Researcher: The target is a STAS/SEC14 domain-containing protein from Marinifilum: MSNIRYSYLKKEKQLVIACNAKKVDPEILVSEFKSMFENLKLDSPVDILIDIKDLNLIASIEDNKLYTNFFLKEKIHVNAKKIAVLADTPSQVVQTMLLFEGVKHLGIAIKVFNSEKTALDWINSKCQHKRKLQIHQVLSKLTHKKAS

The starting design is a 68-residue minibinder: GAQEIVETVKRVLARIREDFPKEDQEAVGRVALEYQTSILRAVLGTAKEAEFQKAKKEMEDELAKLLQ

Co-folded model of the target and the binder:
Amino acid sequence: MSNIRYSYLKKEKQLVIACNAKKVDPEILVSEFKSMFENLKLDSPVDILIDIKDLNLIASIEDNKLYTNFFLKEKIHVNAKKIAVLADTPSQVVQTMLLFEGVKHLGIAIKVFNSEKTALDWINSKCQHKRKLQIHQVLSKLTHKKAS
Amino acid sequence: GAQEIVETVKRVLARIREDFPKEDQEAVGRVALEYQTSILRAVLGTAKEAEFQKAKKEMEDELAKLLQ
């Protein structure tokens, strides 16, 4: 149904996102992210863990401009401290790195990882094991079918 | 232009070296080269073949440095 699912852990100031799309029109994806931020109404900077392992990215020059404009319009650089991107394939890694090359001047800390553990350690190396397990369980629910 | 595309691949390869274990760097680096080469061709077309080959060679040399 939706191409993204998300959960905001307000106490931890941690946003967890899963992109569950086999194929996605970049304009539709950006629209869903915009709706997410409108629903959340964040009042302080947050850390973002985003799982794109199921996302089939088709990158183009026009698509890169679309994502860059989204970052500026939604003021992502004001709302995000660290963005950790979970990627599985080399294509996902490269396309994400190229996308964020266009926005790194905004001062956002963005890194791509192929391991959830390494990503969580980068976000907060002093984070307690219980919090890392909580984030892992949230991400697992977002990437799996919900029980009816 | 071509120079910007080449500088972008250099920065991406540097980040791959910094952020990924050595056993993963070749696969990610080769995809970065393929993608930037495709963009380079789209920007230069077939009319600027000499410029294309020069920039492509520079990117290949940067990948070779990554893989040493």

Where do they meet?

Modeller: The site is mostly helical. Binder helix 1 lies against target M97 and E101 and reaches I110 and K111 on a strand. The following loop meets target V93 and M97, while helix 2 covers P90, V93, V94 and L98 and extends to A59 and I61. Every structure and outcome here is a computed prediction, with no laboratory measurement behind it.

Researcher: Each step is compared with the incumbent, the best design so far. What does T8→H do in helix 1?

Modeller: Predicted affinity falls sharply. T8 only grazes target L98 and E101, and with histidine the binder has no reliable placement. The ring may be too bulky here.

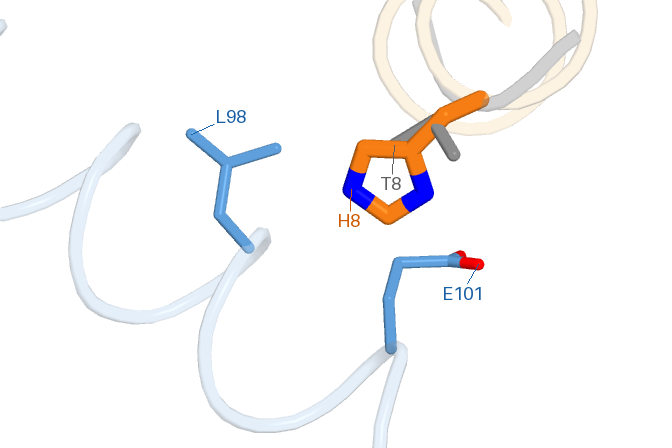
T8→H overlaid on the earlier pose, with the old side chain gray, the new one orange, and target L98 and E101 blue. These views use one predicted model apiece and draw its polar contacts as dashes; the discussion ignores those that don't recur across predictions.

Researcher: And A32→L, in helix 2?

Modeller: It brings a large fall in predicted affinity. Alanine's methyl group rests on target V94, whereas leucine yields no convincing complex. The helices probably sit too close to admit it.

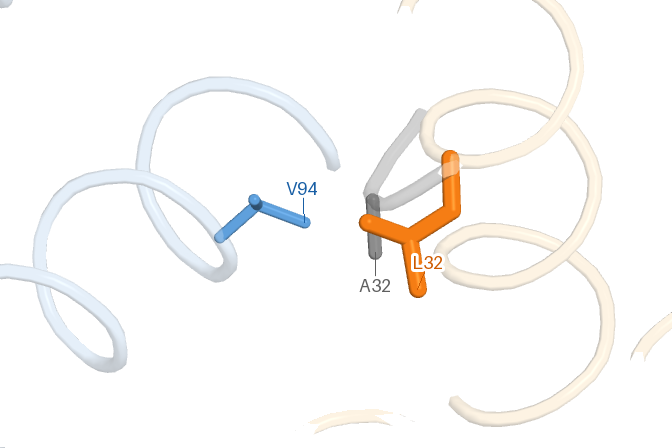
A32→L overlaid on the earlier pose, beside target V94.

Researcher: What about D19→H, in helix 1?

Modeller: Predicted affinity drops steeply. D19 forms a salt bridge with target K111, which a mostly neutral histidine would be unlikely to preserve. That is an inference, since the variant's pose is uncertain.

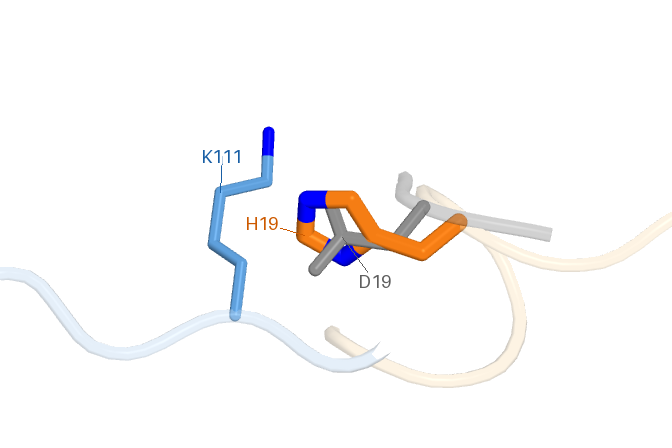
D19→H with target K111.

Researcher: How does E26→K fare in helix 2?

Modeller: Predicted affinity falls, though neither side chain keeps contact with the target. Elsewhere, binder R15 loses its packing on target M97, and binder R11 gains packing on K104. Binder Y35 trades its hydrogen bond to the A59 backbone for one to S91 and picks up V94. The charge reversal may act indirectly, but these shifts give no clear explanation.

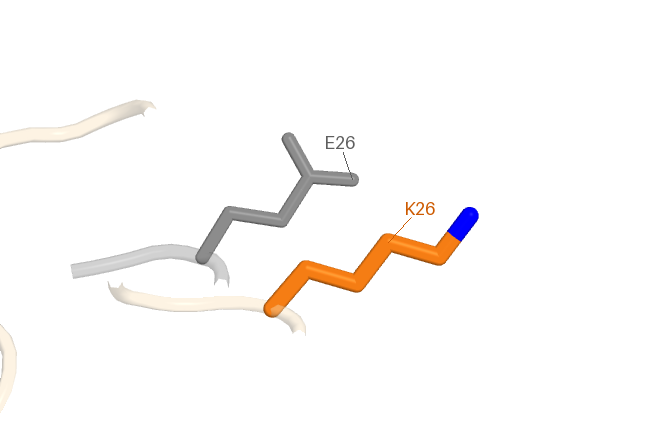
E26→K, with no target residue near enough to draw.

Researcher: What happens with F20→P, in the loop?

Modeller: Predicted affinity falls a long way. F20 lies against target V93 and M97, and the proline variant cannot be placed with confidence. Proline removes the aromatic ring and restricts the backbone, and either could matter.

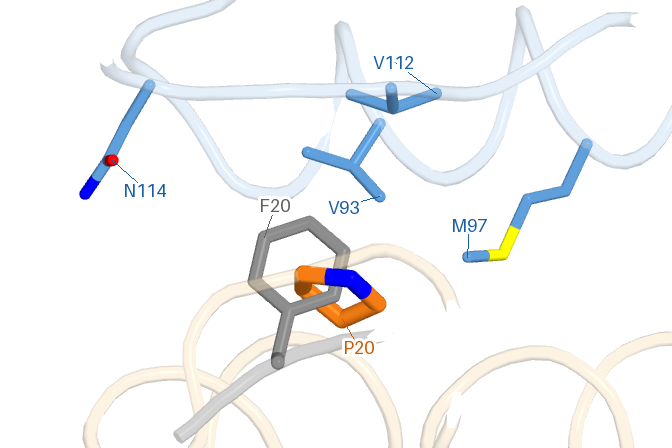
F20→P with target V93, M97, V112 and N114.

Researcher: And F20→Y?

Modeller: Predicted affinity falls here too, though less. Tyrosine keeps the contact with target V93 but loses M97. Its hydroxyl may suit this hydrophobic patch poorly and displace the ring.

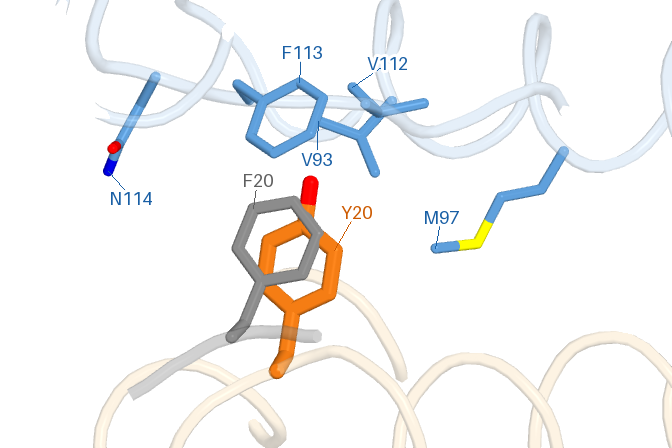
F20→Y with target V93, M97, V112, F113 and N114.

Researcher: What comes of A32→G/Y35→D, both in helix 2?

Modeller: A steep fall in predicted affinity, with no dependable pose. In the incumbent, A32 touches target V94, while Y35 rests on A59 and L98 and hydrogen-bonds to the A59 backbone. Glycine may loosen the helix, and aspartate brings charge near a nonpolar surface, but their effects cannot be separated.

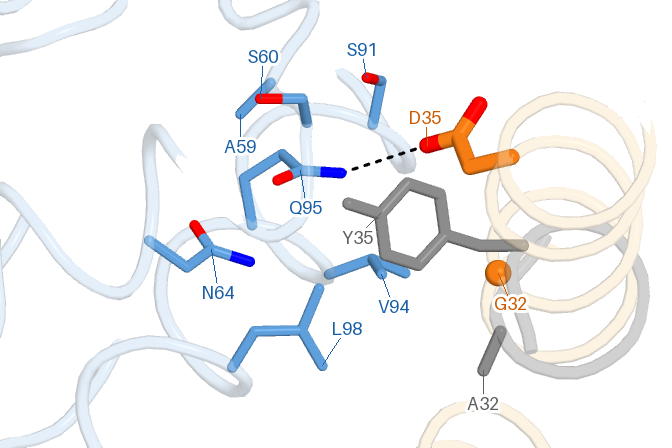
A32→G/Y35→D with target residues including A59, V94 and L98.

Researcher: And V28→W/A32→F, on the same helix?

Modeller: Predicted affinity again falls heavily. V28 fits against target P90 and V93, and A32 against V94, but the variant has no trustworthy placement. Large rings plausibly overcrowd this face, though either substitution could be responsible.

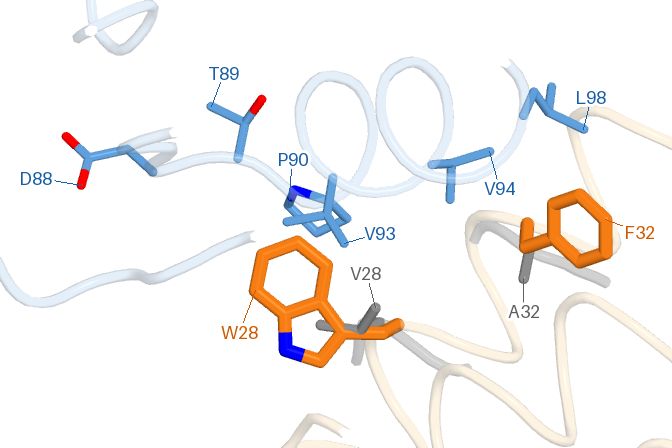
V28→W/A32→F with target residues including P90, V93 and V94.

Researcher: What does Y35→M do?

Modeller: Predicted affinity rises sharply, making this the incumbent. Methionine gives up tyrosine's contacts with target A59, including the hydrogen bond, keeps L98, and adds S91, V94 and Q95. A flexible, nonpolar chain seems to follow the target helix better than the rigid ring.

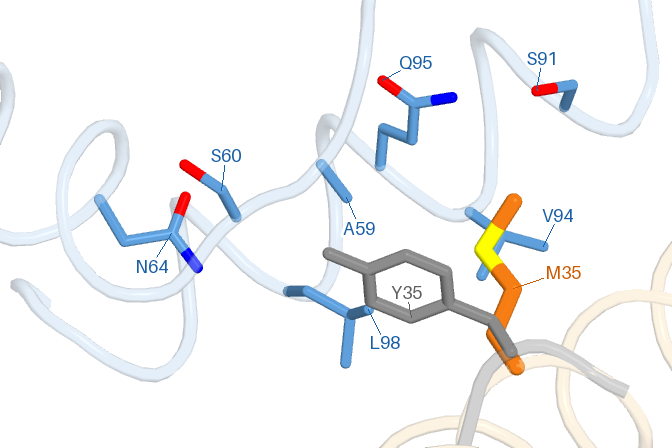
Y35→M with target residues including A59, S91, V94, Q95 and L98.

Researcher: With M35 carried forward, what about A27→F/V28→N in helix 2?

Modeller: There is a large drop in predicted affinity. A27 only brushes target P90, while V28 sits against P90 and V93, and the variant's pose is unresolved. Polar asparagine may spoil that packing, or phenylalanine may crowd it.

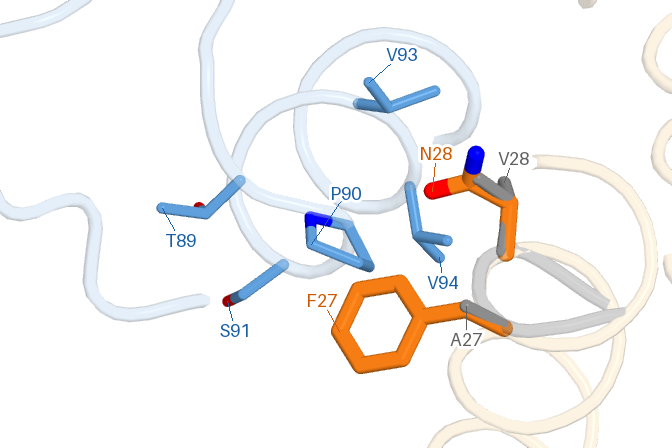
A27→F/V28→N overlaid on the earlier pose, with target residues including P90 and V93.

Researcher: And V12→I/V31→I, in helices 1 and 2?

Modeller: Predicted affinity falls sharply. Binder position 12 keeps target M97 and adds L98, while position 31 keeps P90 and V94. The contacts do not explain the fall, although the extra bulk might strain a close fit.

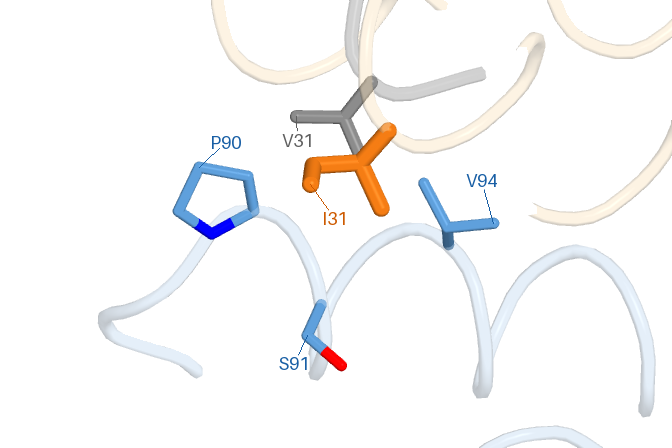
V31→I with target P90, S91 and V94.

Researcher: How does I39→W fare, further along helix 2?

Modeller: Predicted affinity rises, and W39 joins M35 in the incumbent. I39 touches target I61 in the starting design but has no lasting contact once M35 is present. Tryptophan reaches target S60, I61, N64 and L98 and hydrogen-bonds to the A59 backbone. Its broad ring and NH donor apparently outweigh the loss of a hydrogen bond between binder D24 and target N114.

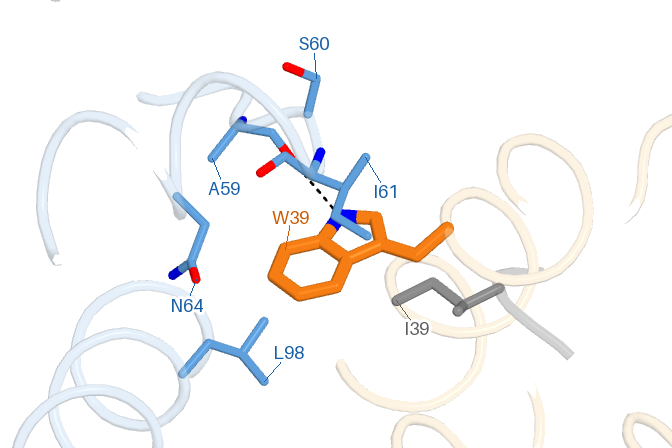
I39→W with target A59, S60, I61, N64 and L98.

Researcher: What about R11→L, in helix 1?

Modeller: This step lowers predicted affinity. Arginine lies against target E101 and forms a salt bridge with it, while also sitting near the like-charged K104. Leucine retains only the packing, suggesting that here the bridge is worth more than relief from that repulsion.

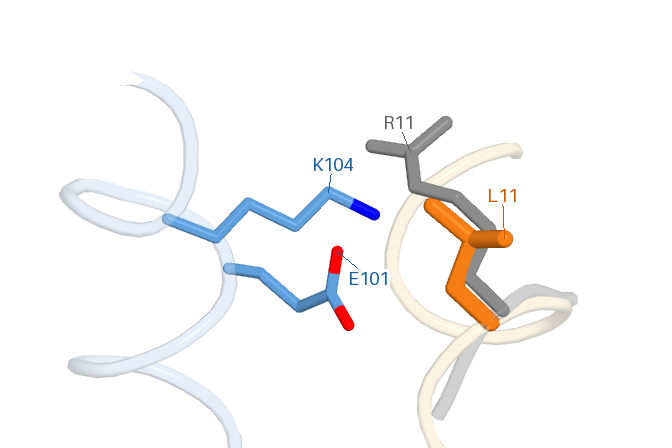
R11→L with target E101 and K104.

Researcher: And V28→I/M35→T, in helix 2?

Modeller: Predicted affinity rises, so both substitutions enter the incumbent. I28 keeps valine's contacts with target P90 and V93. M35 lies against target S91, V94 and Q95, whereas T35 only skims V94, Q95 and L98, and binder V31 gains S91. Isoleucine may fill its space better, or threonine may let the helix settle with W39 present. Neither can take the credit alone.

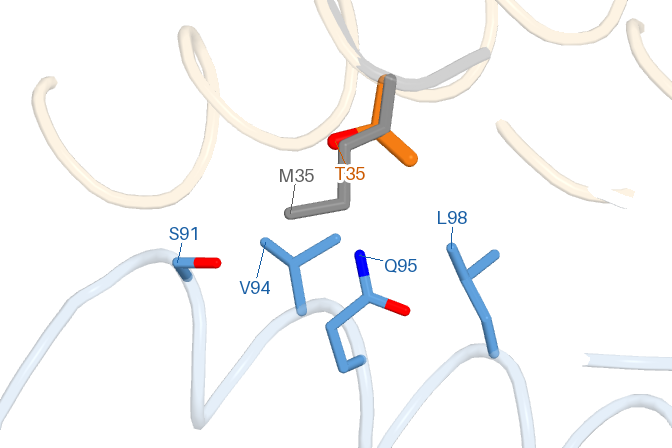
M35→T with target S91, V94, Q95 and L98.

Researcher: What does T8→I do?

Modeller: Predicted affinity is essentially unchanged, and T8 stays. Threonine now rests on target E101, and isoleucine does the same, so the hydroxyl appears dispensable. Both are beta-branched and more compact than histidine, which may explain the contrast, although the surrounding design also differs.

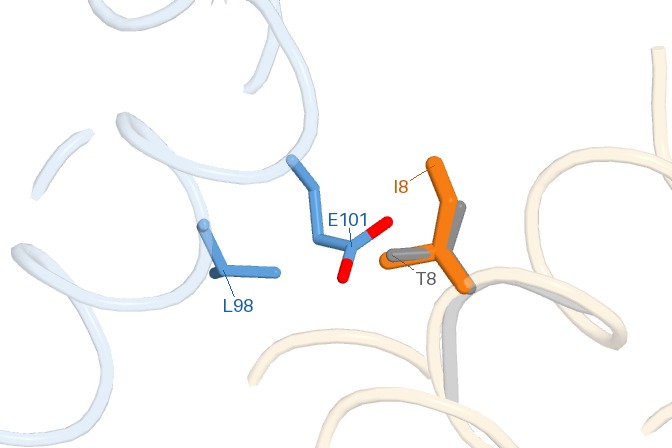
T8→I with target L98 and E101.

Researcher: And R11→L on this incumbent?

Modeller: Predicted affinity holds about level, and R11 stays. Leucine again keeps the packing on target E101 while shedding both the salt bridge and the like charge near K104. The contacts do not show why the earlier cost disappears alongside I28 and T35.

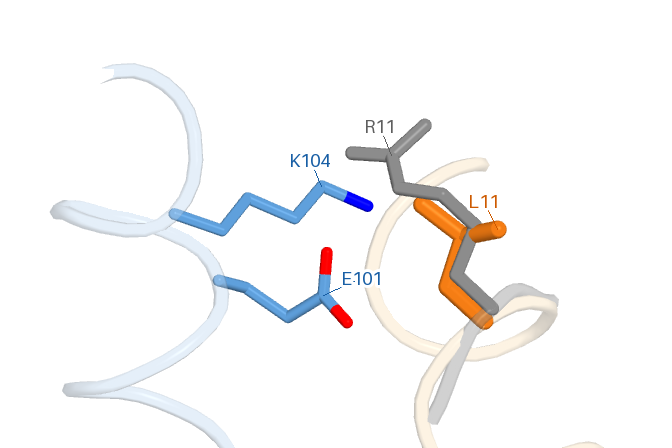
R11→L beside target E101 and K104.

Researcher: Which design is best overall?

Modeller: The one carrying V28→I/Y35→T/I39→W, with a confidently modelled interface and predicted affinity far above the start. Its sequence is: GAQEIVETVKRVLARIREDFPKEDQEAIGRVALETQTSWLRAVLGTAKEAEFQKAKKEMEDELAKLLQ

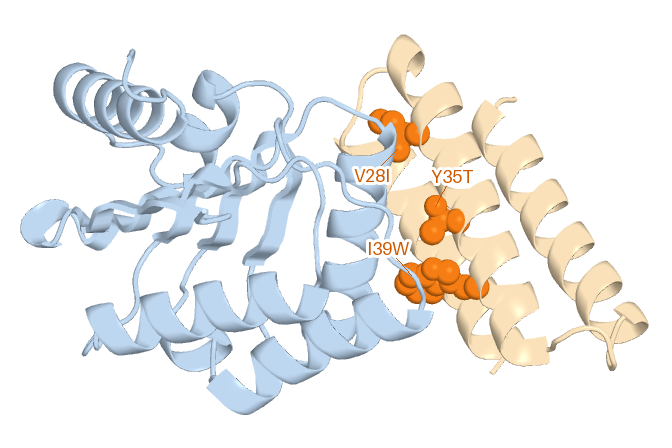
The whole final complex, with the target pale blue, the binder pale orange, and side chains that differ from the start as orange spheres.

Researcher: What does this target want from a binder?

Modeller: The predictions favor a closely fitted nonpolar face over the target helix from P90 to L98. Binder V12, R15, I16 and F20 gather around target M97, with R15 also hydrogen-bonding to the I110 backbone. Binder I28, V31 and A32 cover target P90, S91, V93 and V94, and binder Q36 meets L98.

They prefer phenylalanine at 20, alanine at 32, a branched aliphatic residue at 28, and tryptophan at 39 to reach the target's A59 to N64 stretch. At 35, methionine is favored over tyrosine, and threonine serves in the company of I28 and W39. Position 8 accepts threonine or isoleucine. The acidic D19 and E26 are worth keeping, though neither makes a steady contact in the final complex, while the value of R11 depends on the rest of the design.

The substitutions to avoid are histidine at 8 or 19, proline or tyrosine at 20, lysine at 26 and added bulk at 32. The predictions also disfavor tryptophan or asparagine at 28, phenylalanine at 27, glycine at 32, aspartate at 35, and isoleucine at 12 and 31, but that evidence comes only from paired substitutions.